The target is a type II secretion system protein from Enterobacteriaceae: MVTGMALAMVLFTSLTVHAALNQQDQLSALETAVKIYDAMLGSGAAADARWETPKQLKDISDPVIPGNKLHVLEYTVMDPANGAYQRIHVLVNVDGGVAGAEIIYAGR

Our starting nanobody, numbered sequentially like the target: QVQLQESGGGLVQPGGSLRLSCAASGFTISKYFMYWVRQAPEKGLEWVSTIVQGSDITYYKDSVKGRFTVSRDNAKNTLYLQMNSLKPEDAAQYYCAKSKNKAGDGRDKVGRFAYRGQGTQVTVSS

Predicted starting complex, target first:
């Protein structure tokens, strides 16, 4: 007699479902990037800067929790007065919410 | 002083369209994240859409994406929400909101920490 209950129990006990990056989390990520830019260049600087269309890069492994993935959004933002730019990564949990952010590059 | 005034609400049949306006004074709307939020009876404020400061980048709640379009006219200092293919679940009092800070306040804080107007009612019924 084949026991189908074990296979069904495995399927029902799976708790991890990775969500696609929705627009709510995209907005939260951009708000984080703007806060970082304004902290570096002064309040309101982001509004006068030139923002490229954000890129969603390949997910990365969570450096703390093996098996977990993080979405990566890359923002490139340039000061039109002098050509200086920043490249900012915002990390988003696959189940939602900003996990962290870092400046990858700042310069000319 | 900061003032926001919403208009353009009304009664519409399912599948119909409305265009909401938000006239702003006391600040320049292009310098702030601007939000549309709504409130149905017995519900809290619900984020609908955002237009990003200094750009035409926009974001939408999943249930309205493709049907609603946020925009602004900087010369008139006015925010718009074009609502197409309206559904009964879209019926609500609609508010525009200004973030407190230029960096944005987060969509879940808009009703607590942002300036907003008195709202305009959207009713969807046959």

Every structure and binding outcome here comes from prediction rather than measurement.

We begin with Phe33 to Tyr, in the binder's CDR1. The modeled complex suggests that this greatly loosens binding compared with the starting design, our running best. Phe33 rests against Leu27, Glu31 and Val34 on a target helix, whereas the tyrosine version cannot be placed reliably. Tyrosine adds only a hydroxyl, so perhaps this partly greasy spot has neither room nor a partner for it. We keep Phe33.

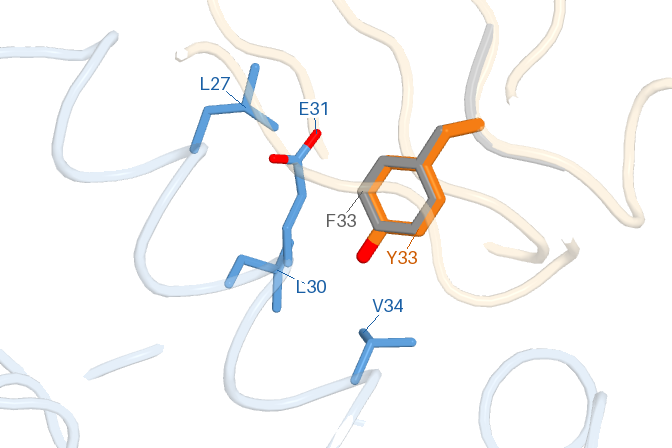
Phe33 to Tyr, overlaid on the earlier pose, with the old side chain gray, the new one orange, and target Leu27, Leu30, Glu31 and Val34 blue. These views use one predicted model apiece and draw its polar contacts as dashes; only those that persist from model to model count as bonds in the text.

Next, Tyr35 to Ser in CDR1 with Gly104 to Leu in CDR3, and the predicted call is far worse. Tyr35 hydrogen-bonds to target Glu31, while Gly104 only grazes target Glu31 and Lys35. The new design has no dependable binding geometry. Serine may fall short of the glutamate, or leucine may crowd the loop; we cannot separate the two, and keep neither.

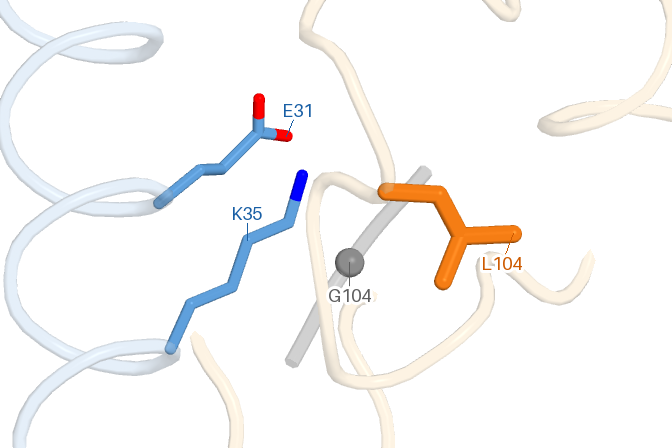
Gly104 to Leu, overlaid on the earlier pose beside target Glu31 and Lys35.

With Tyr59 to His, in CDR2, predicted affinity falls sharply. The tyrosine lies across target Gln23, Gln26, Leu27 and Leu30, and with histidine the placement becomes uncertain. A smaller, more polar ring probably covers those leucines less well, and Tyr59 stays.

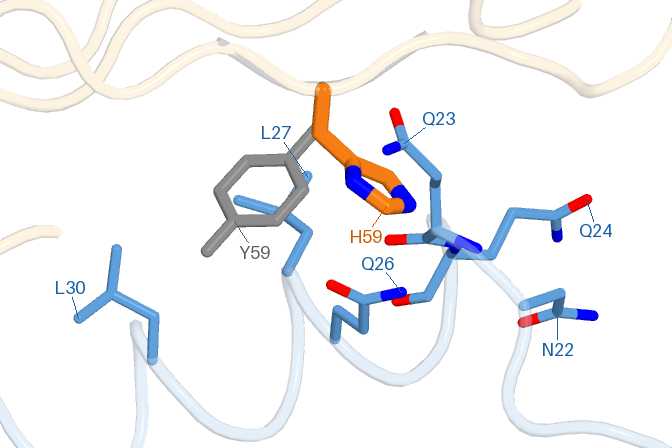
Tyr59 to His, superimposed near target Gln23, Gln26, Leu27 and Leu30.

Now we evaluate Phe33 to Leu with Gly104 to Leu, and the result is expected to bind far more loosely than the running best. No trustworthy contacts replace those of the ring with target Leu27, Glu31 and Val34. Leucine is hydrophobic but lacks a flat aromatic face, which may matter, although the substitution at 104 could also be responsible. Both are dropped.

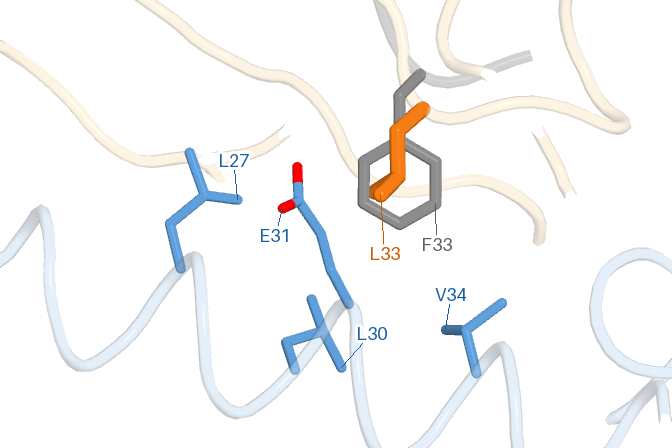
Phe33 to Leu, with target Leu27, Leu30, Glu31 and Val34.

For Phe33 to Arg, modeling suggests much weaker binding than the running best. You might imagine arginine pairing with target Glu31, but no convincing complex emerges. The neighboring target Leu27 and Val34 presumably suit a nonpolar ring better than a flexible, charged chain, so we stay with phenylalanine.

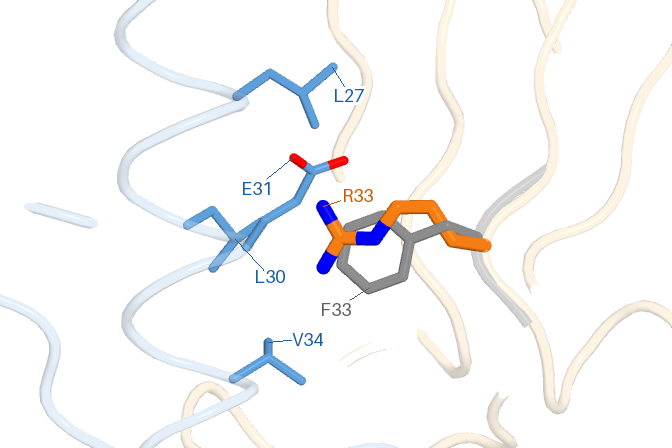
Phe33 to Arg, superimposed near target Leu27, Leu30, Glu31 and Val34.

Take Phe33 to Ser together with Asp105 to Ser and Gly106 to Phe in CDR3. The computed call is worse. In the running best, Asp105 just brushes target Glu31, and the backbone of Gly106 hydrogen-bonds to it; where the new residues sit is unresolved. Losing the ring at 33 or the flexibility at 106 could each do harm, and none of these substitutions goes forward.

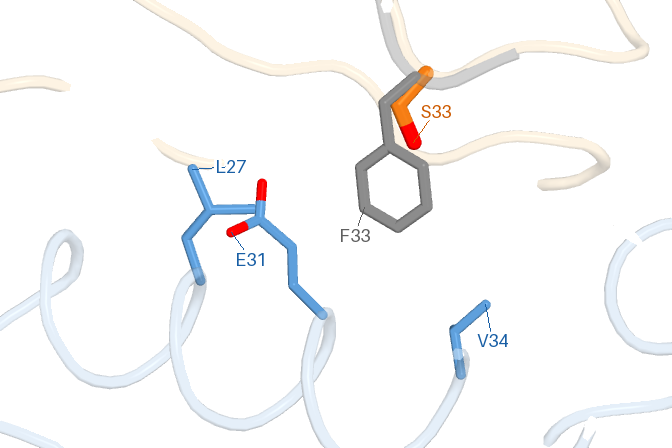
Phe33 to Ser, overlaid beside target Leu27, Glu31 and Val34.

With Tyr35 to Glu, Lys102 to Asn and Asp105 to Tyr, modeled affinity drops steeply. Lys102, in CDR3, has only glancing contact with target Val34 and Gly44, and Asp105 is similarly peripheral. The variant's contacts are uncertain, but one suspect is the acid replacing Tyr35, which could repel target Glu31 where there was a hydrogen bond. The running best stands.

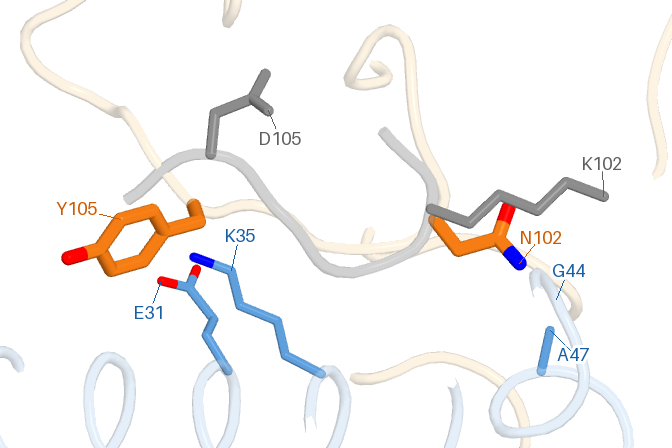
Asp105 to Tyr and Lys102 to Asn, with target Glu31, Lys35, Gly44 and Ala47.

The design under evaluation now has Tyr35 to Pro and Tyr59 to Trp, and it is predicted to be a much looser binder. It finds no clear seat on the target. Proline cannot supply the hydrogen bond to target Glu31 and may distort the backbone, while tryptophan may fit awkwardly against target Leu27 and Leu30. Either could explain the loss, and both tyrosines remain.

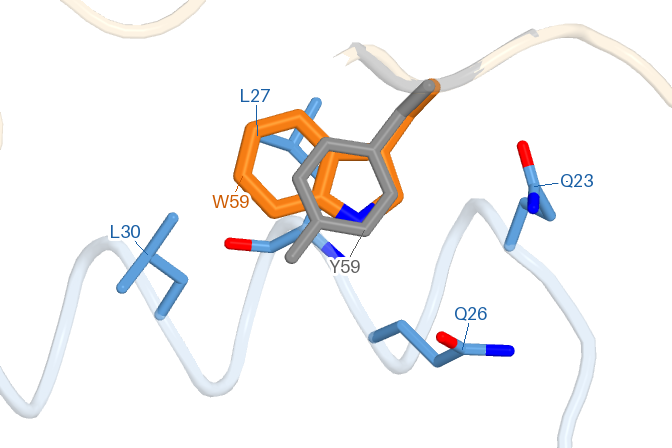
Tyr59 to Trp, superimposed near target Gln23, Gln26, Leu27 and Leu30.

The model suggests that Tyr59 to Ala, on its own, greatly loosens binding. The complex becomes poorly defined, plausibly because a methyl group cannot span the surface from target Gln23 to Leu30 as the ring does. We set it aside.

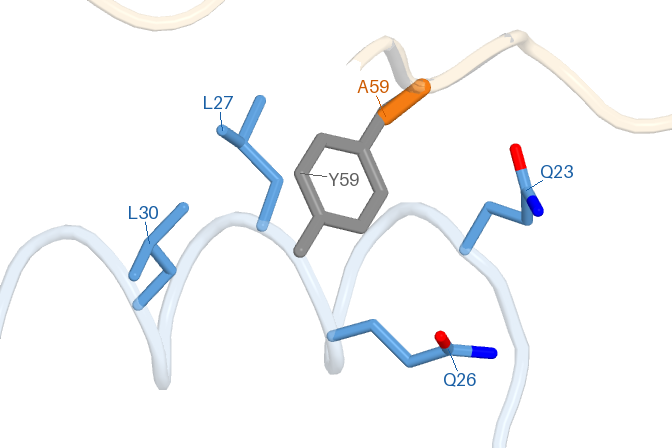
Tyr59 to Ala, overlaid beside target Gln23, Gln26, Leu27 and Leu30.

For Thr50 to Arg with Gln53 to Val, both in CDR2, the prediction is far worse. Thr50 sits against target Leu27 and Gln53 against target Ala47, but their replacements cannot be located with confidence. A long, charged arginine beside that leucine seems an awkward fit, though valine may contribute too. Neither is kept.

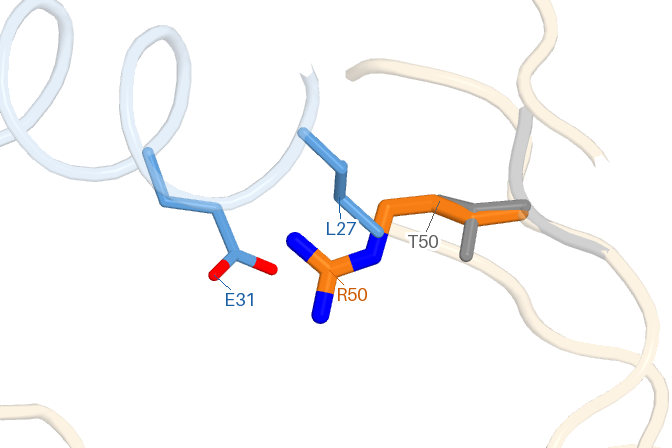
Thr50 to Arg, superimposed near target Leu27 and Glu31.

With Lys31 to Ala, Tyr35 to Gly and Lys102 to Asn, expected affinity falls a long way. Lys31, in CDR1, forms a salt bridge with target Asp48, so this design removes both that charge and the hydroxyl that bonds to target Glu31. No reliable arrangement takes their place. We cannot apportion the blame, and the running best is unchanged.

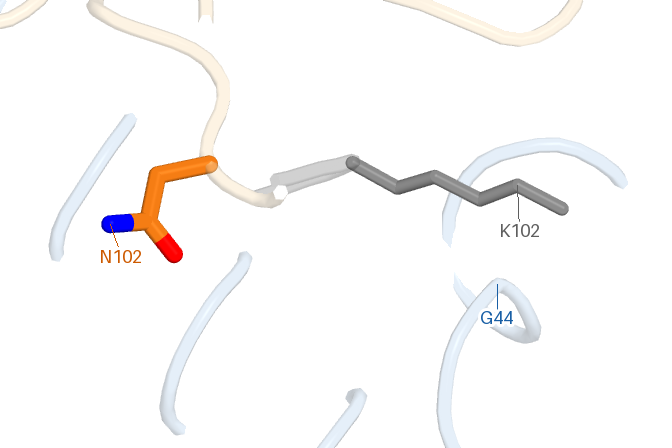
Lys102 to Asn, overlaid beside target Gly44.

Here it is Phe33 to Met that we evaluate, and the design is computed to bind far more weakly, with no settled position on the target. Methionine is nonpolar and of broadly similar size, so hydrophobicity alone seems insufficient. Target Leu27, Glu31 and Val34 apparently favor the particular shape of phenylalanine, which we retain.

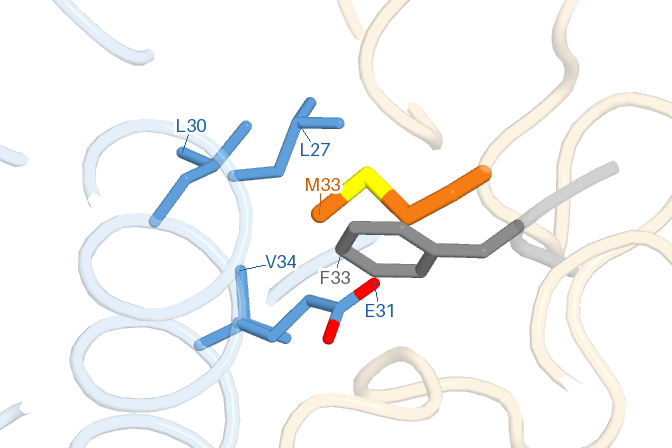
Phe33 to Met, with target Leu27, Leu30, Glu31 and Val34.

Modeling suggests that Tyr59 to Ser weakens binding severely against the running best. Serine keeps a hydroxyl but loses the ring that covers target Leu27 and Leu30, and its own contacts are unclear. Taken with histidine, alanine and tryptophan, this points to a need for a ring of tyrosine's size and character. Tyr59 stays.

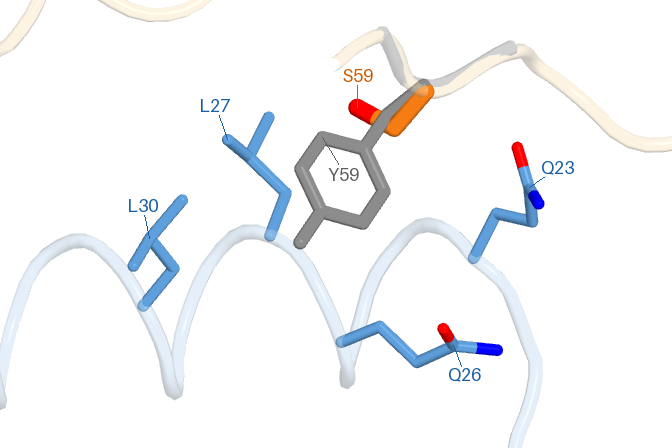
Tyr59 to Ser, superimposed near target Gln23, Gln26, Leu27 and Leu30.

Now Ala103 to Ser, in CDR3, and the predicted call is better. Alanine touches target Lys35; serine keeps that contact and also reaches target Val34. Further along the loop, binder Arg107 gains a hydrogen bond to target Gln24. A small polar side chain may suit this boundary between greasy and charged residues, or it may help by shifting the loop. This design becomes the running best.

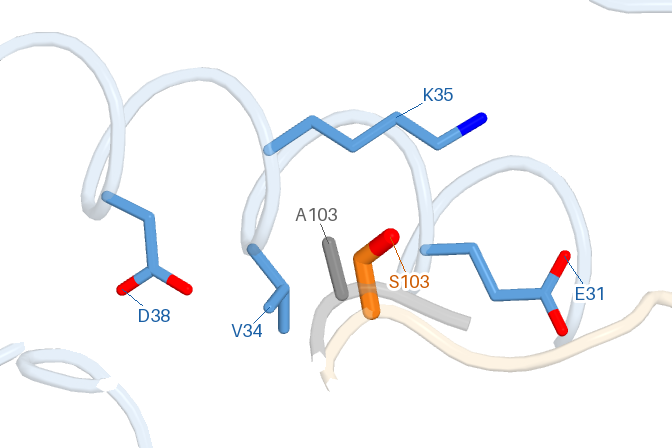
Ala103 to Ser, with target Glu31, Val34, Lys35 and Asp38.

With Ser30 to Arg added in CDR1, predicted affinity rises. Serine hardly reaches target Ala47, whereas arginine hydrogen-bonds to that residue's backbone and forms a salt bridge with target Asp48. Length and positive charge together probably account for the gain. Meanwhile, binder Arg107 trades its hydrogen bond with target Gln24 for a salt bridge with target Asp25. We carry Arg30 forward alongside Ser103.

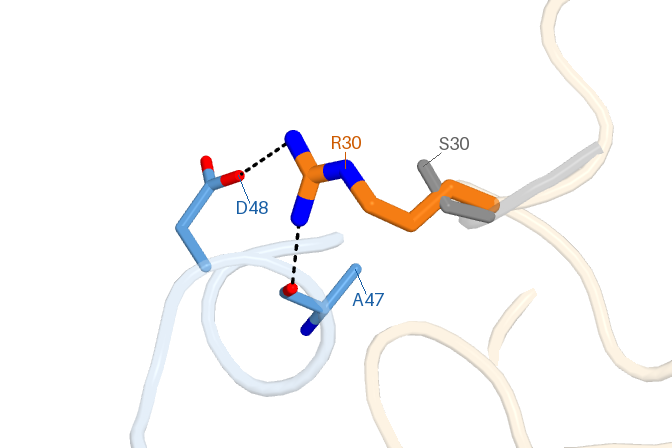
Ser30 to Arg, with target Ala47 and Asp48.

We next evaluate Arg107 to Ala with Asp108 to Tyr, in CDR3, and the design is predicted to bind more tightly than the running best. Alanine gives up the arginine's contact with target Gln24 and its salt bridge to Asp25. But where Asp108 had no lasting contact, tyrosine lies against target Gln24, Leu27 and Glu31, and hydrogen-bonds to Glu31 and the backbone of Ser28.

Elsewhere, binder Lys109 gains a hydrogen bond to target Ser28, and binder Asp105 comes close to the like charge of target Glu31. The tyrosine's combination of packing and hydrogen bonding plausibly outweighs the costs, although the alanine may help by making room. The pair goes forward together.

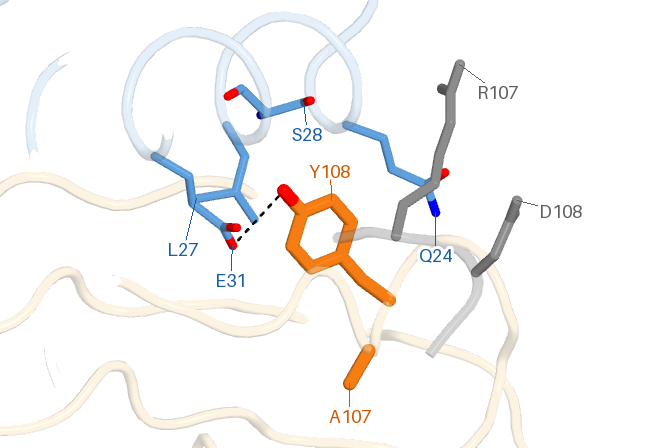
Asp108 to Tyr and Arg107 to Ala, with the old binder overlaid on the new pose beside target Gln24, Leu27, Ser28 and Glu31.

The modeled complex suggests that Tyr108 to His leaves binding about the same. Histidine nestles against target Gln24, Leu27 and Ser28, with hydrogen bonds to Gln24 and Ser28. The tyrosine's bond to target Glu31 disappears, as does the one from binder Lys109 to target Ser28, while framework Trp47 of the binder gains contact with target Leu27. Gains and losses appear to balance, so either polar ring can serve. The running best keeps Tyr108.

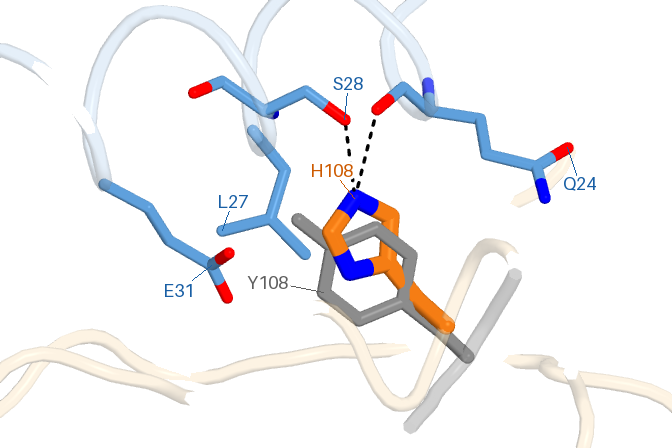
Tyr108 to His, with target Gln24, Leu27, Ser28 and Glu31.

Consider Gln53 to Pro in CDR2, with Ser103 to Thr and Arg112 to Lys in CDR3. The computed call is better. In the running best, Gln53 touches target Ala46 and Ala47, and proline retains only Ala47. Ser103 at this stage touches just target Lys35, whereas threonine, with its extra methyl group, meets Val34, Lys35 and Asp38. Neither residue at 112 engages the target consistently.

Binder Trp47 also picks up target Gln23, and binder Ile57 picks up target Trp51. Broader packing by threonine is an attractive explanation, but proline might reshape CDR2, and no design isolates either. All three substitutions are kept.

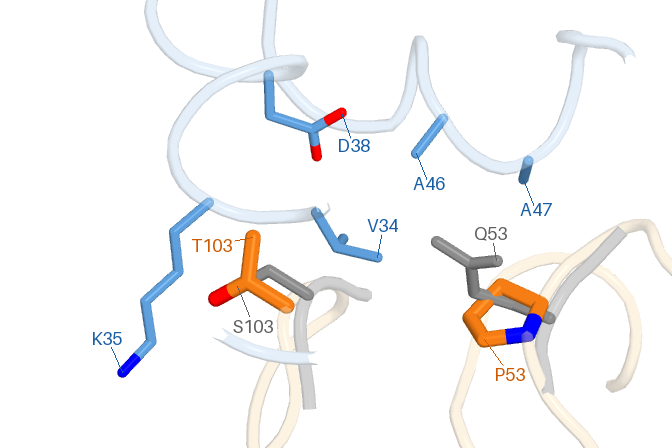
Ser103 to Thr and Gln53 to Pro, with target Val34, Lys35, Asp38, Ala46 and Ala47.

That gives us the best design overall, predicted to bind far better than the start: QVQLQESGGGLVQPGGSLRLSCAASGFTIRKYFMYWVRQAPEKGLEWVSTIVPGSDITYYKDSVKGRFTVSRDNAKNTLYLQMNSLKPEDAAQYYCAKSKNKTGDGAYKVGKFAYRGQGTQVTVSS

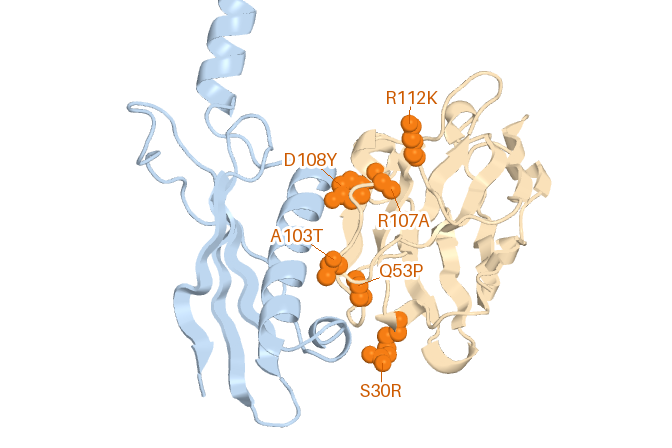
The whole final complex, with the target pale blue, the binder pale orange, and side chains that differ from the start as orange spheres.

So what does this target want? The predictions favor aromatic cover along its helix from Gln23 to Asp38, especially around Leu27, Leu30 and Val34. On the binder, that means phenylalanine at 33 and tyrosine at 59, where even conservative replacements fare badly, and a ring that can hydrogen-bond at 108, either tyrosine or histidine. Around that core, they favor Arg30 and Lys31 facing target Asp48, and a small hydroxyl-bearing residue at 103. Thr50 and Gly106 look worth preserving, as does Tyr35, although these are changed only in combinations, and the bond from Tyr35 to target Glu31 is not among the final contacts.

What the predictions discourage is shrinking the rings at 33 and 59, or adding polarity or charge at 33. More tentatively, they also argue against bulk at 50, 104 and 106, and against an acid at 35, next to the target's own Glu31.